The target was a bacterial methylated-DNA--[protein]-cysteine S-methyltransferase.

Target sequence: MVSYQRIYRVVRRIPQGRVATYGQVASLAGLAGHARQVGYALHALPDGTIVPWHRVVNAAGRISARATPGGDLVQRLLLEREGIRLDARGRVSLDQVRWKPRARVGAG

Starting minibinder: MKTEAQIDLERFVEILYNHFKDNPELKELIKGFRKKVKKGEKSAKDTVEEFMDKLKGLPDKEAKELLKSLERFKKVFLKDEDNQ

Predicted complex (target, then binder):
Amino acid sequence: MVSYQRIYRVVRRIPQGRVATYGQVASLAGLAGHARQVGYALHALPDGTIVPWHRVVNAAGRISARATPGGDLVQRLLLEREGIRLDARGRVSLDQVRWKPRARVGAG
Amino acid sequence: MKTEAQIDLERFVEILYNHFKDNPELKELIKGFRKKVKKGEKSAKDTVEEFMDKLKGLPDKEAKELLKSLERFKKVFLKDEDNQ
């Protein structure tokens, strides 16, 4: 799907040790207002993918299974390997770790 | 010398323990799993699969959640590690 390709391109840009929200990824992919599409695209990723899906969190900074039960604990491991601290409820401090990319011209 | 898969598994066991420790049955099962992981007598993959087999018979929601967490860990971290 064309929109999935745009989403994966944005997610690959998220630096190690940083996170982006679903809405932020959607906006940068030209899909502003369609954060659910980001969730669908990340769920569709194959096993062994190099796309860093684990760096995408919800608007509260909380990791989420994305309808894949048990995925949140694996996402926690991946983020902790990158030095990102999560609280007991699986939240990161977005003030401290949110990715702040340069604005893309024409990305909505 | 520990493999990266073994290091990842040891870290994951602690995440599992902390998440499920308020369920007494799962707490004890995870403690036993942690002991087997630390002994390292089998590959990380075989150790995880053996524990998953123990969990498949348990009916409660948290046991199913734990099982799915291990399935996902295996898919993400334990492909082909035994070939090293």
């Amino acid at each position: 799907m064309v929109s999935y390709q745009r989403i994966y391109r944005v997610v690959r840009r998220i630096p190690q040790g940083r996170v982006a929200t679903y809405g932020q990824v959607a906006s940068l992919a030209g899909l502003a207002g369609h954060a659910r599409q980001v969730g669908y695209a990340l769920h569709a990723l194959p096993d062994g993918t190099i796309v860093p899906w684990h760096r995408v969190v919800n608007a509260a900074g909380r990791i989420s299974a994305r309808a894949t039960p048990g995925g949140d604990l694996v996402q926690r491991l991946l983020l902790e390997r990158e030095g990102i601290r999560l609280d007991a409820r699986g939240r990161v401090s977005l003030d401290q770790v949110r990715w702040k990319p340069r604005a893309r011209v024409g990305a909505g | 010398m520990k493999t990266e898969a073994q290091i990842d598994l040891e870290r994951f066991v602690e995440i599992l323990y902390n998440h499920f420790k308020d369920n007494p049955e799962l707490k004890e099962l995870i403690k036993g799993f942690r002991k087997k992981v630390k002994k390292g007598e089998k590959s990380a993959k075989d150790t995880v699969e053996e524990f998953m087999d123990k969990l498949k018979g348990l009916p409660d929601k948290e046991a199913k959640e734990l099982l799915k967490s291990l399935e996902r860990f295996k898919k993400v971290f334990l492909k082909d590690e035994d070939n090293q």

All structures and effects on binding described here were computed from predicted interfaces rather than measured.

The first mutant changed the binder's S to L at position 69 and R to K at position 72, and the calculation strongly disfavored it. In the starting design, S69 on helix 4 only grazed the target's G70, L73 and V74, while R72 lay against target V74. The mutant could not be placed with confidence. Leucine may have been too bulky so near the target's backbone, but the two mutations could not be separated. The starting design remained the incumbent.

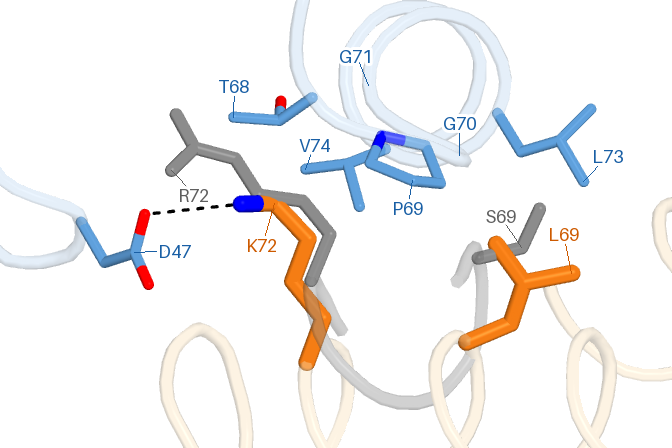
S to L at 69 and R to K at 72 near target G70, L73 and V74, with old side chains gray, new ones orange and target residues blue. Each close-up shows one of several predicted models, with close polar atoms joined by dashes; the description keeps to bonds found in a majority of the models.

H to R at position 19, together with F to Y at position 77, was inferior by the score. On helix 1, R19 rested on the target's L73 as histidine had. On helix 4, Y77 kept the contacts with target L77 and L78 but exchanged packing against R81 for a hydrogen bond to it. The added hydroxyl may have suited this largely nonpolar spot poorly, although the new charge at 19 could also have been responsible.

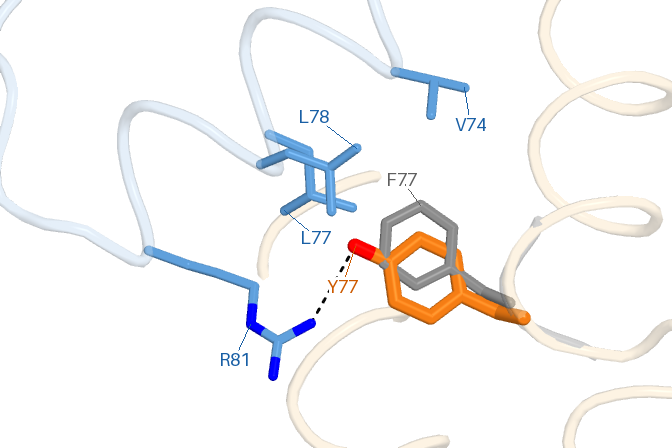
F to Y at 77 beside target L77, L78 and R81.

The predicted effect of I to T at position 15 with F to R at position 77 was strongly negative. The binder's I15 had covered the target's L73, R76 and L77, and its F77 had covered L77, L78 and R81. No reliable pose remained. Both mutations put polar groups against leucines, and arginine probably also faced repulsion from target R81.

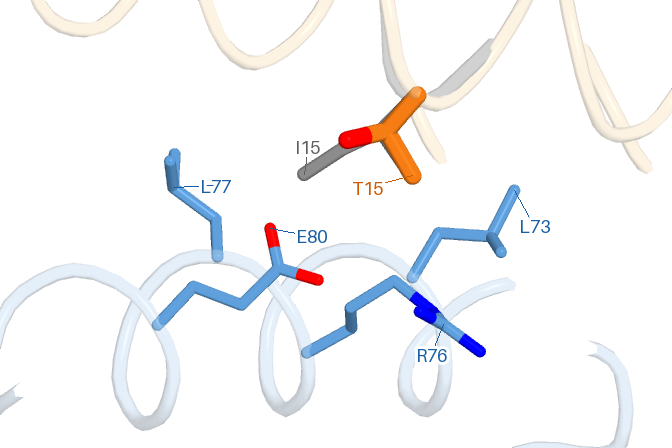
I to T at 15, overlaid on the incumbent's pose, with target L73, R76, L77 and E80.

Changing F to L at position 12 and F to H at position 73 was predicted to be highly deleterious. The binder's F12 had sat on the target's L73, V74 and L77, and its F73 reached that same L77 from helix 4. The mutant had no dependable placement, plausibly because a smaller side chain and a more polar ring weakened the hydrophobic center together.

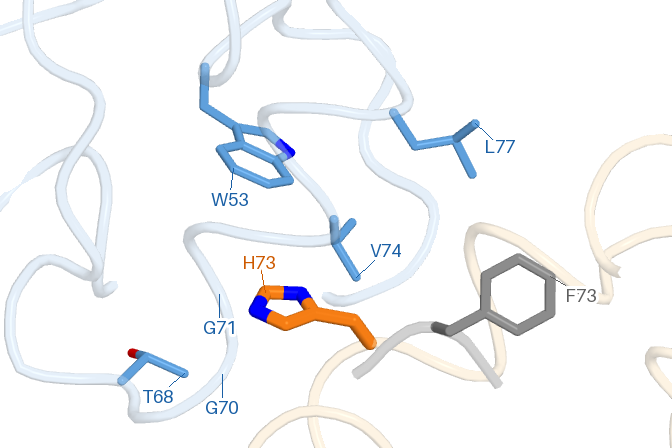
F to H at 73, overlaid on the incumbent's pose, near target V74 and L77.

Next came D to N at position 8 with F to Y at position 77, a pair that was far inferior by the score. The binder's D8 had packed against the target's R81 and formed a salt bridge with it, which neutral asparagine cannot do. The pose became uncertain. Since Y77 had still allowed a defined complex earlier, suspicion fell mainly on the lost charge.

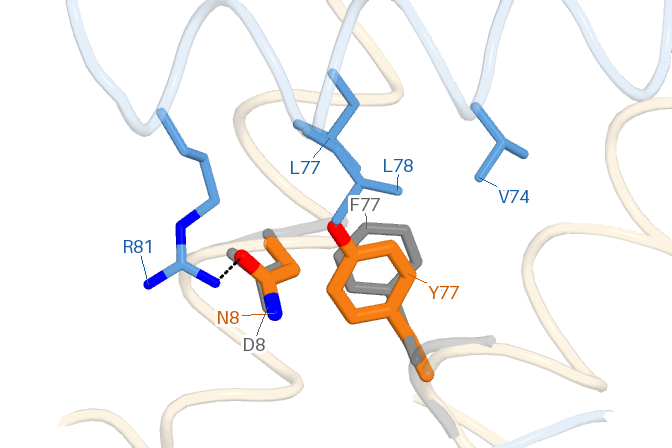
D to N at 8 and F to Y at 77 near target L77, L78 and R81.

The calculation heavily disfavored E to I at position 4 combined with L to P at position 16. The binder's E4 had made another salt bridge to the target's R81, whereas L16 merely brushed target L73. No convincing complex emerged. Besides the lost ion pair, a proline within helix 1 could have distorted the segment carrying F12 and I15.

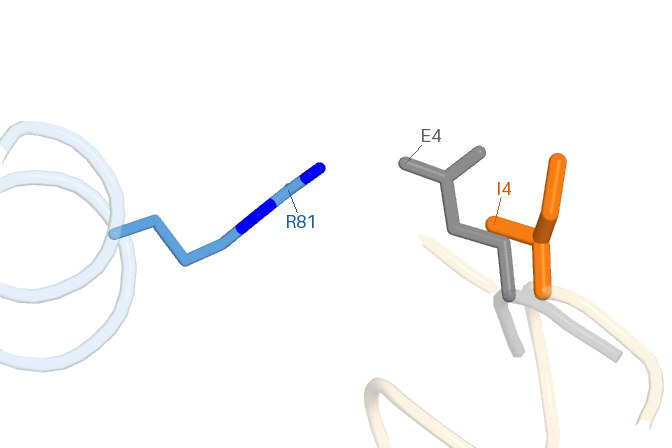
E to I at 4, overlaid on the incumbent's pose, beside target R81.

F to M at position 12 with R to L at position 72 was predicted to be neutral. Methionine held on to the target's L73 and L77 but lost V74. The binder's L72 touched target D47 and V74 and no longer placed a positive charge near target R66. A small loss may have offset a small gain, or neither mattered much. The incumbent stayed.

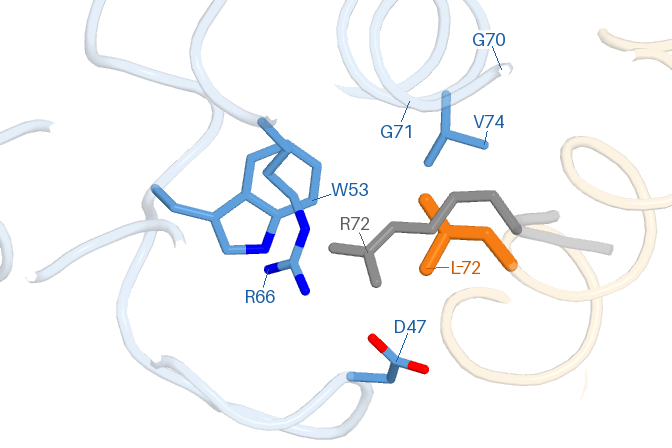
R to L at 72 among target D47, R66 and V74.

For D to K at position 8 with K to E at position 79, the predicted effect was sharply negative. The binder's K79 had no consistent target contact, but lysine at 8 replaced the acidic partner of target R81 with a like charge. As with asparagine there, the pose was poorly defined, again suggesting that the carboxylate mattered.

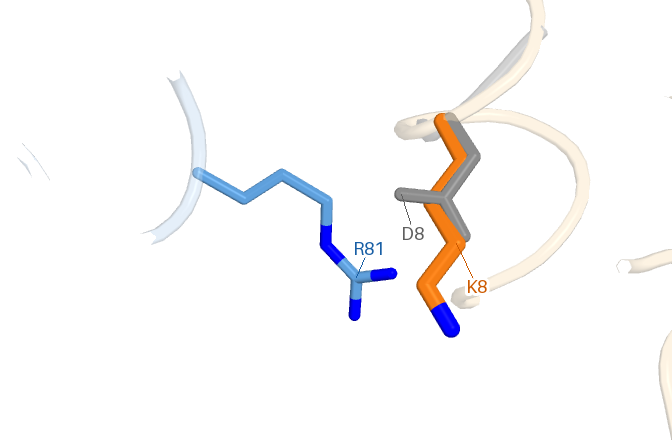
D to K at 8, overlaid on the incumbent's pose, beside target R81.

I to K at position 7 and K to P at position 79 left the score essentially unchanged. Neither binder position contacted the target consistently, before or after. The binder's R72 no longer lay close to target R66, without evident benefit. Proline was probably tolerated because it fell late in helix 4, beyond the contacting residues. The mutant was not kept.

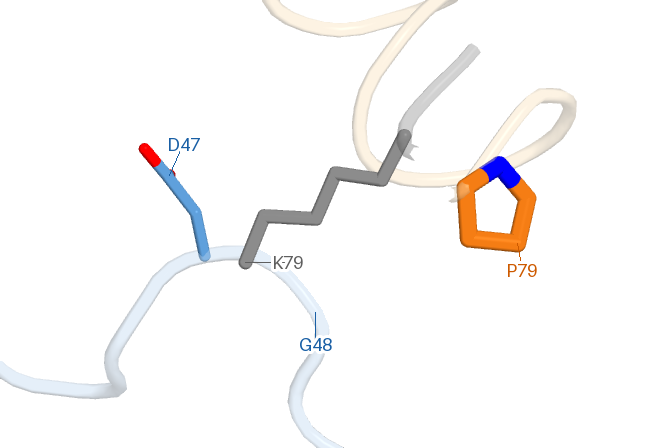
K to P at 79, shown with target D47 and G48.

Replacing F with N at position 20 and K with Q at position 75 had no appreciable predicted effect. The binder lost the contact of F20 with the target's L73, and Q75 only skimmed target D47, where lysine had packed. Both contacts therefore seemed peripheral, and the starting design continued as the incumbent.

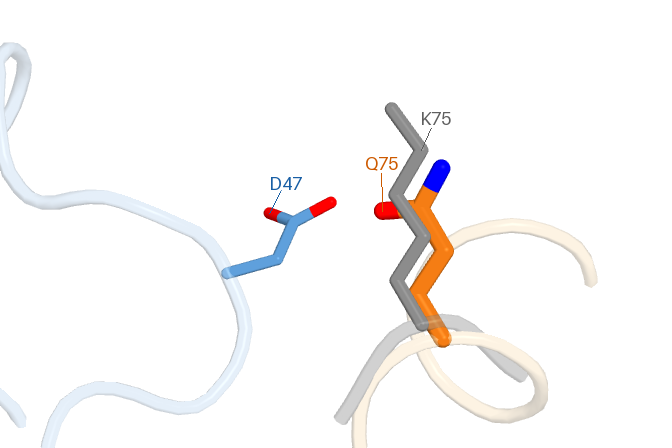
K to Q at 75 beside target D47.

A mutant with E to V at position 4 and F to L at position 73 scored as far inferior. It removed a salt bridge to the target's R81 and the aromatic ring against target L77, and it could not be positioned reliably. Each site had now appeared in two strongly disfavored mutants, but always alongside another mutation, so the blame remained shared.

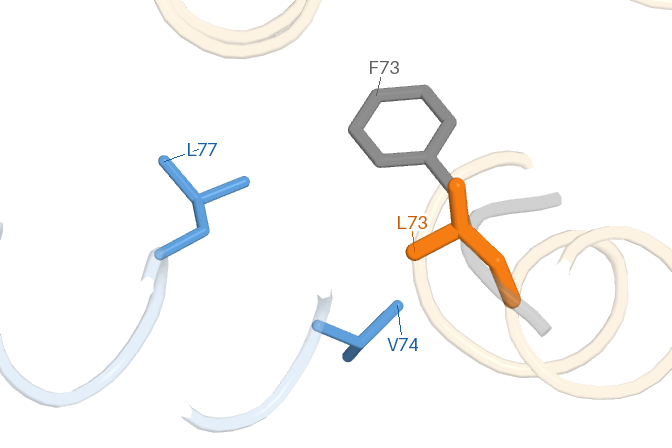
F to L at 73, overlaid on the incumbent's pose, with target V74 and L77.

K to D at position 68 with R to F at position 72 was favored by the calculation. Aspartate lay on the target's P69, as lysine had. The binder's F72 kept the contact with target V74, added W53, T68 and G71, and removed the like charge near R66. A broad ring plausibly filled this site better than arginine, though the charge reversal at 68 may also have helped. This mutant became the incumbent, carrying both mutations forward.

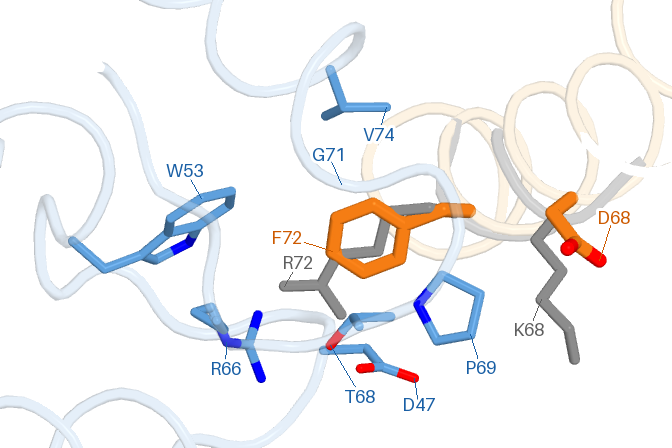
K to D at 68 and R to F at 72 among target W53, R66, T68, P69, G71 and V74.

Against this incumbent, I to M at position 15 with F to A at position 72 was predicted to be deleterious. Methionine reached the same target residues as isoleucine, L73, R76 and L77, but alanine only grazed target G70 and V74. The binder's V76 gained a contact with target L78. The missing ring was the most visible loss, although flexible methionine might also have fitted less well.

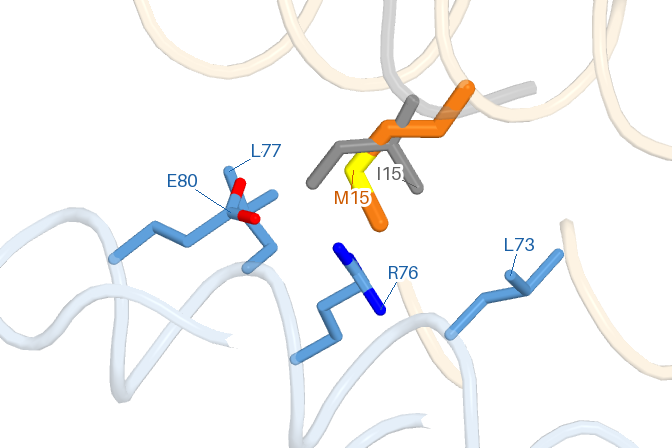
I to M at 15 against target L73, R76 and L77.

G to Q at position 40, paired with F to A at position 72, was neither favored nor disfavored. Position 40 lay in a binder loop and made no lasting target contact. Alanine again gave up the ring's packing, only brushing target P69, G70 and V74. The contacts did not explain why this cost nothing, and the result cast doubt on how much F72 contributed, hinting that M15 had hurt the preceding mutant. The incumbent was retained.

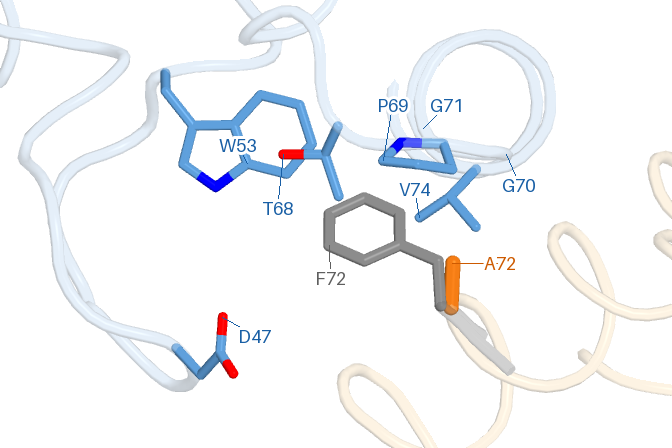
F to A at 72 near target W53, T68, P69, G71 and V74.

The calculation strongly disfavored F to L at position 12 with D to E at position 68. Glutamate kept the contact with the target's P69. Leucine, however, made only glancing contact with target L77, where F12 had spanned L73, V74 and L77, and the binder's V76 lost target V74. Position 12 was the likelier cause: branched leucine apparently lacked the reach that methionine had largely preserved.

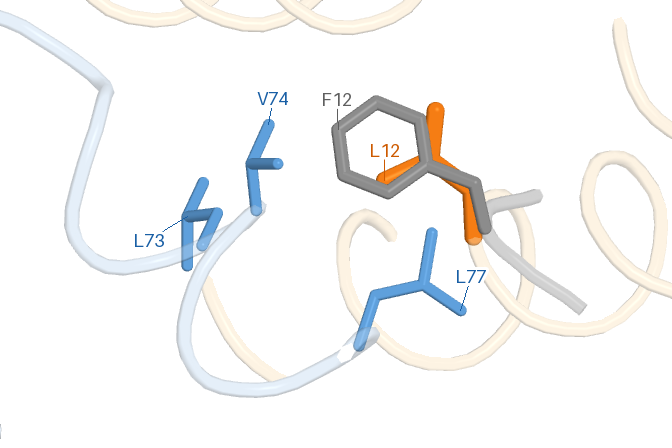
F to L at 12 facing target L73, V74 and L77.

E to Q at position 4 with D to A at position 68 was predicted to be beneficial. In the incumbent, E4 no longer held a steady target contact, whereas Q4 packed against the target's R81. Alanine still rested on target P69, offering a small, helix-favoring, nonpolar group to the proline ring. Elsewhere, the binder's R11 gained a salt bridge to target E80, and its V76 packed on target L78. Neither mutation could be credited alone, and both were kept.

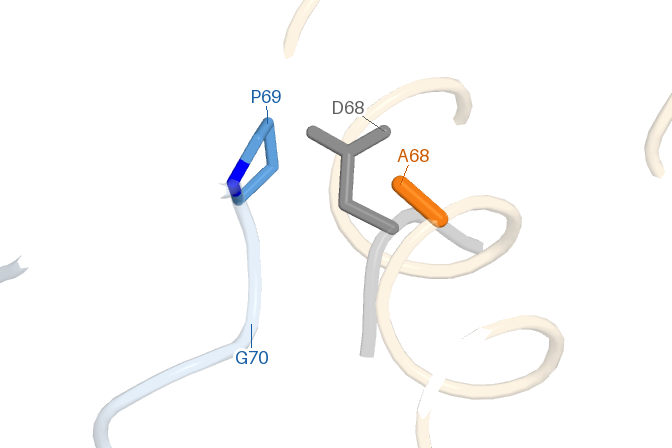
D to A at 68 beside target P69 and G70.

That mutant was the best overall, far superior to the start by the score and with a confidently predicted interface. It differed from the start at Q4, A68 and F72.

Final sequence: MKTQAQIDLERFVEILYNHFKDNPELKELIKGFRKKVKKGEKSAKDTVEEFMDKLKGLPDKEAKELLASLEFFKKVFLKDEDNQ

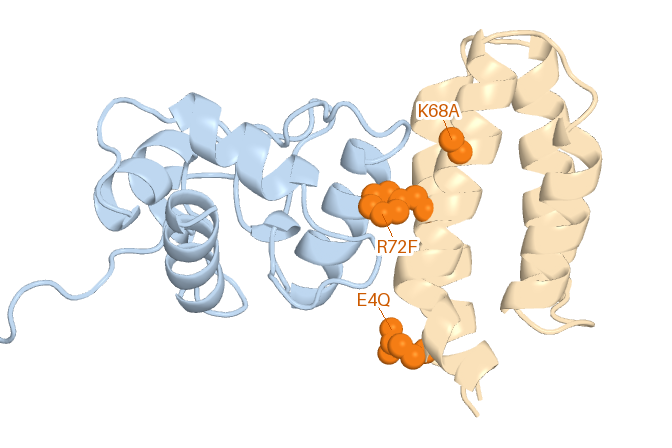
The final complex, with the target pale blue, the binder pale orange and the side chains that differ from the start as orange spheres.

Taken together, the predictions favored covering the target's hydrophobic L73, V74, L77 and L78 with the binder's F12, I15, F73 and F77, supported by V76. Methionine was tolerated at 12, but mutants with leucine at 12 or 73, or more polar residues at 15, 73 or 77, were disfavored. At the rim, the calculation preferred acidic D8 against target R81, while neutral glutamine served at binder position 4, and the binder's R11 and K75 paired with target E80 and D47, the latter contact seemingly dispensable. Alanine at binder position 68 sufficed against target P69, and phenylalanine at 72 fitted beside target W53, though its benefit was uncertain. With the caution that every mutation was tested in a pair, the predictions argued against positive charge facing target R81, proline in the middle of helix 1, and probably added bulk at binder position 69.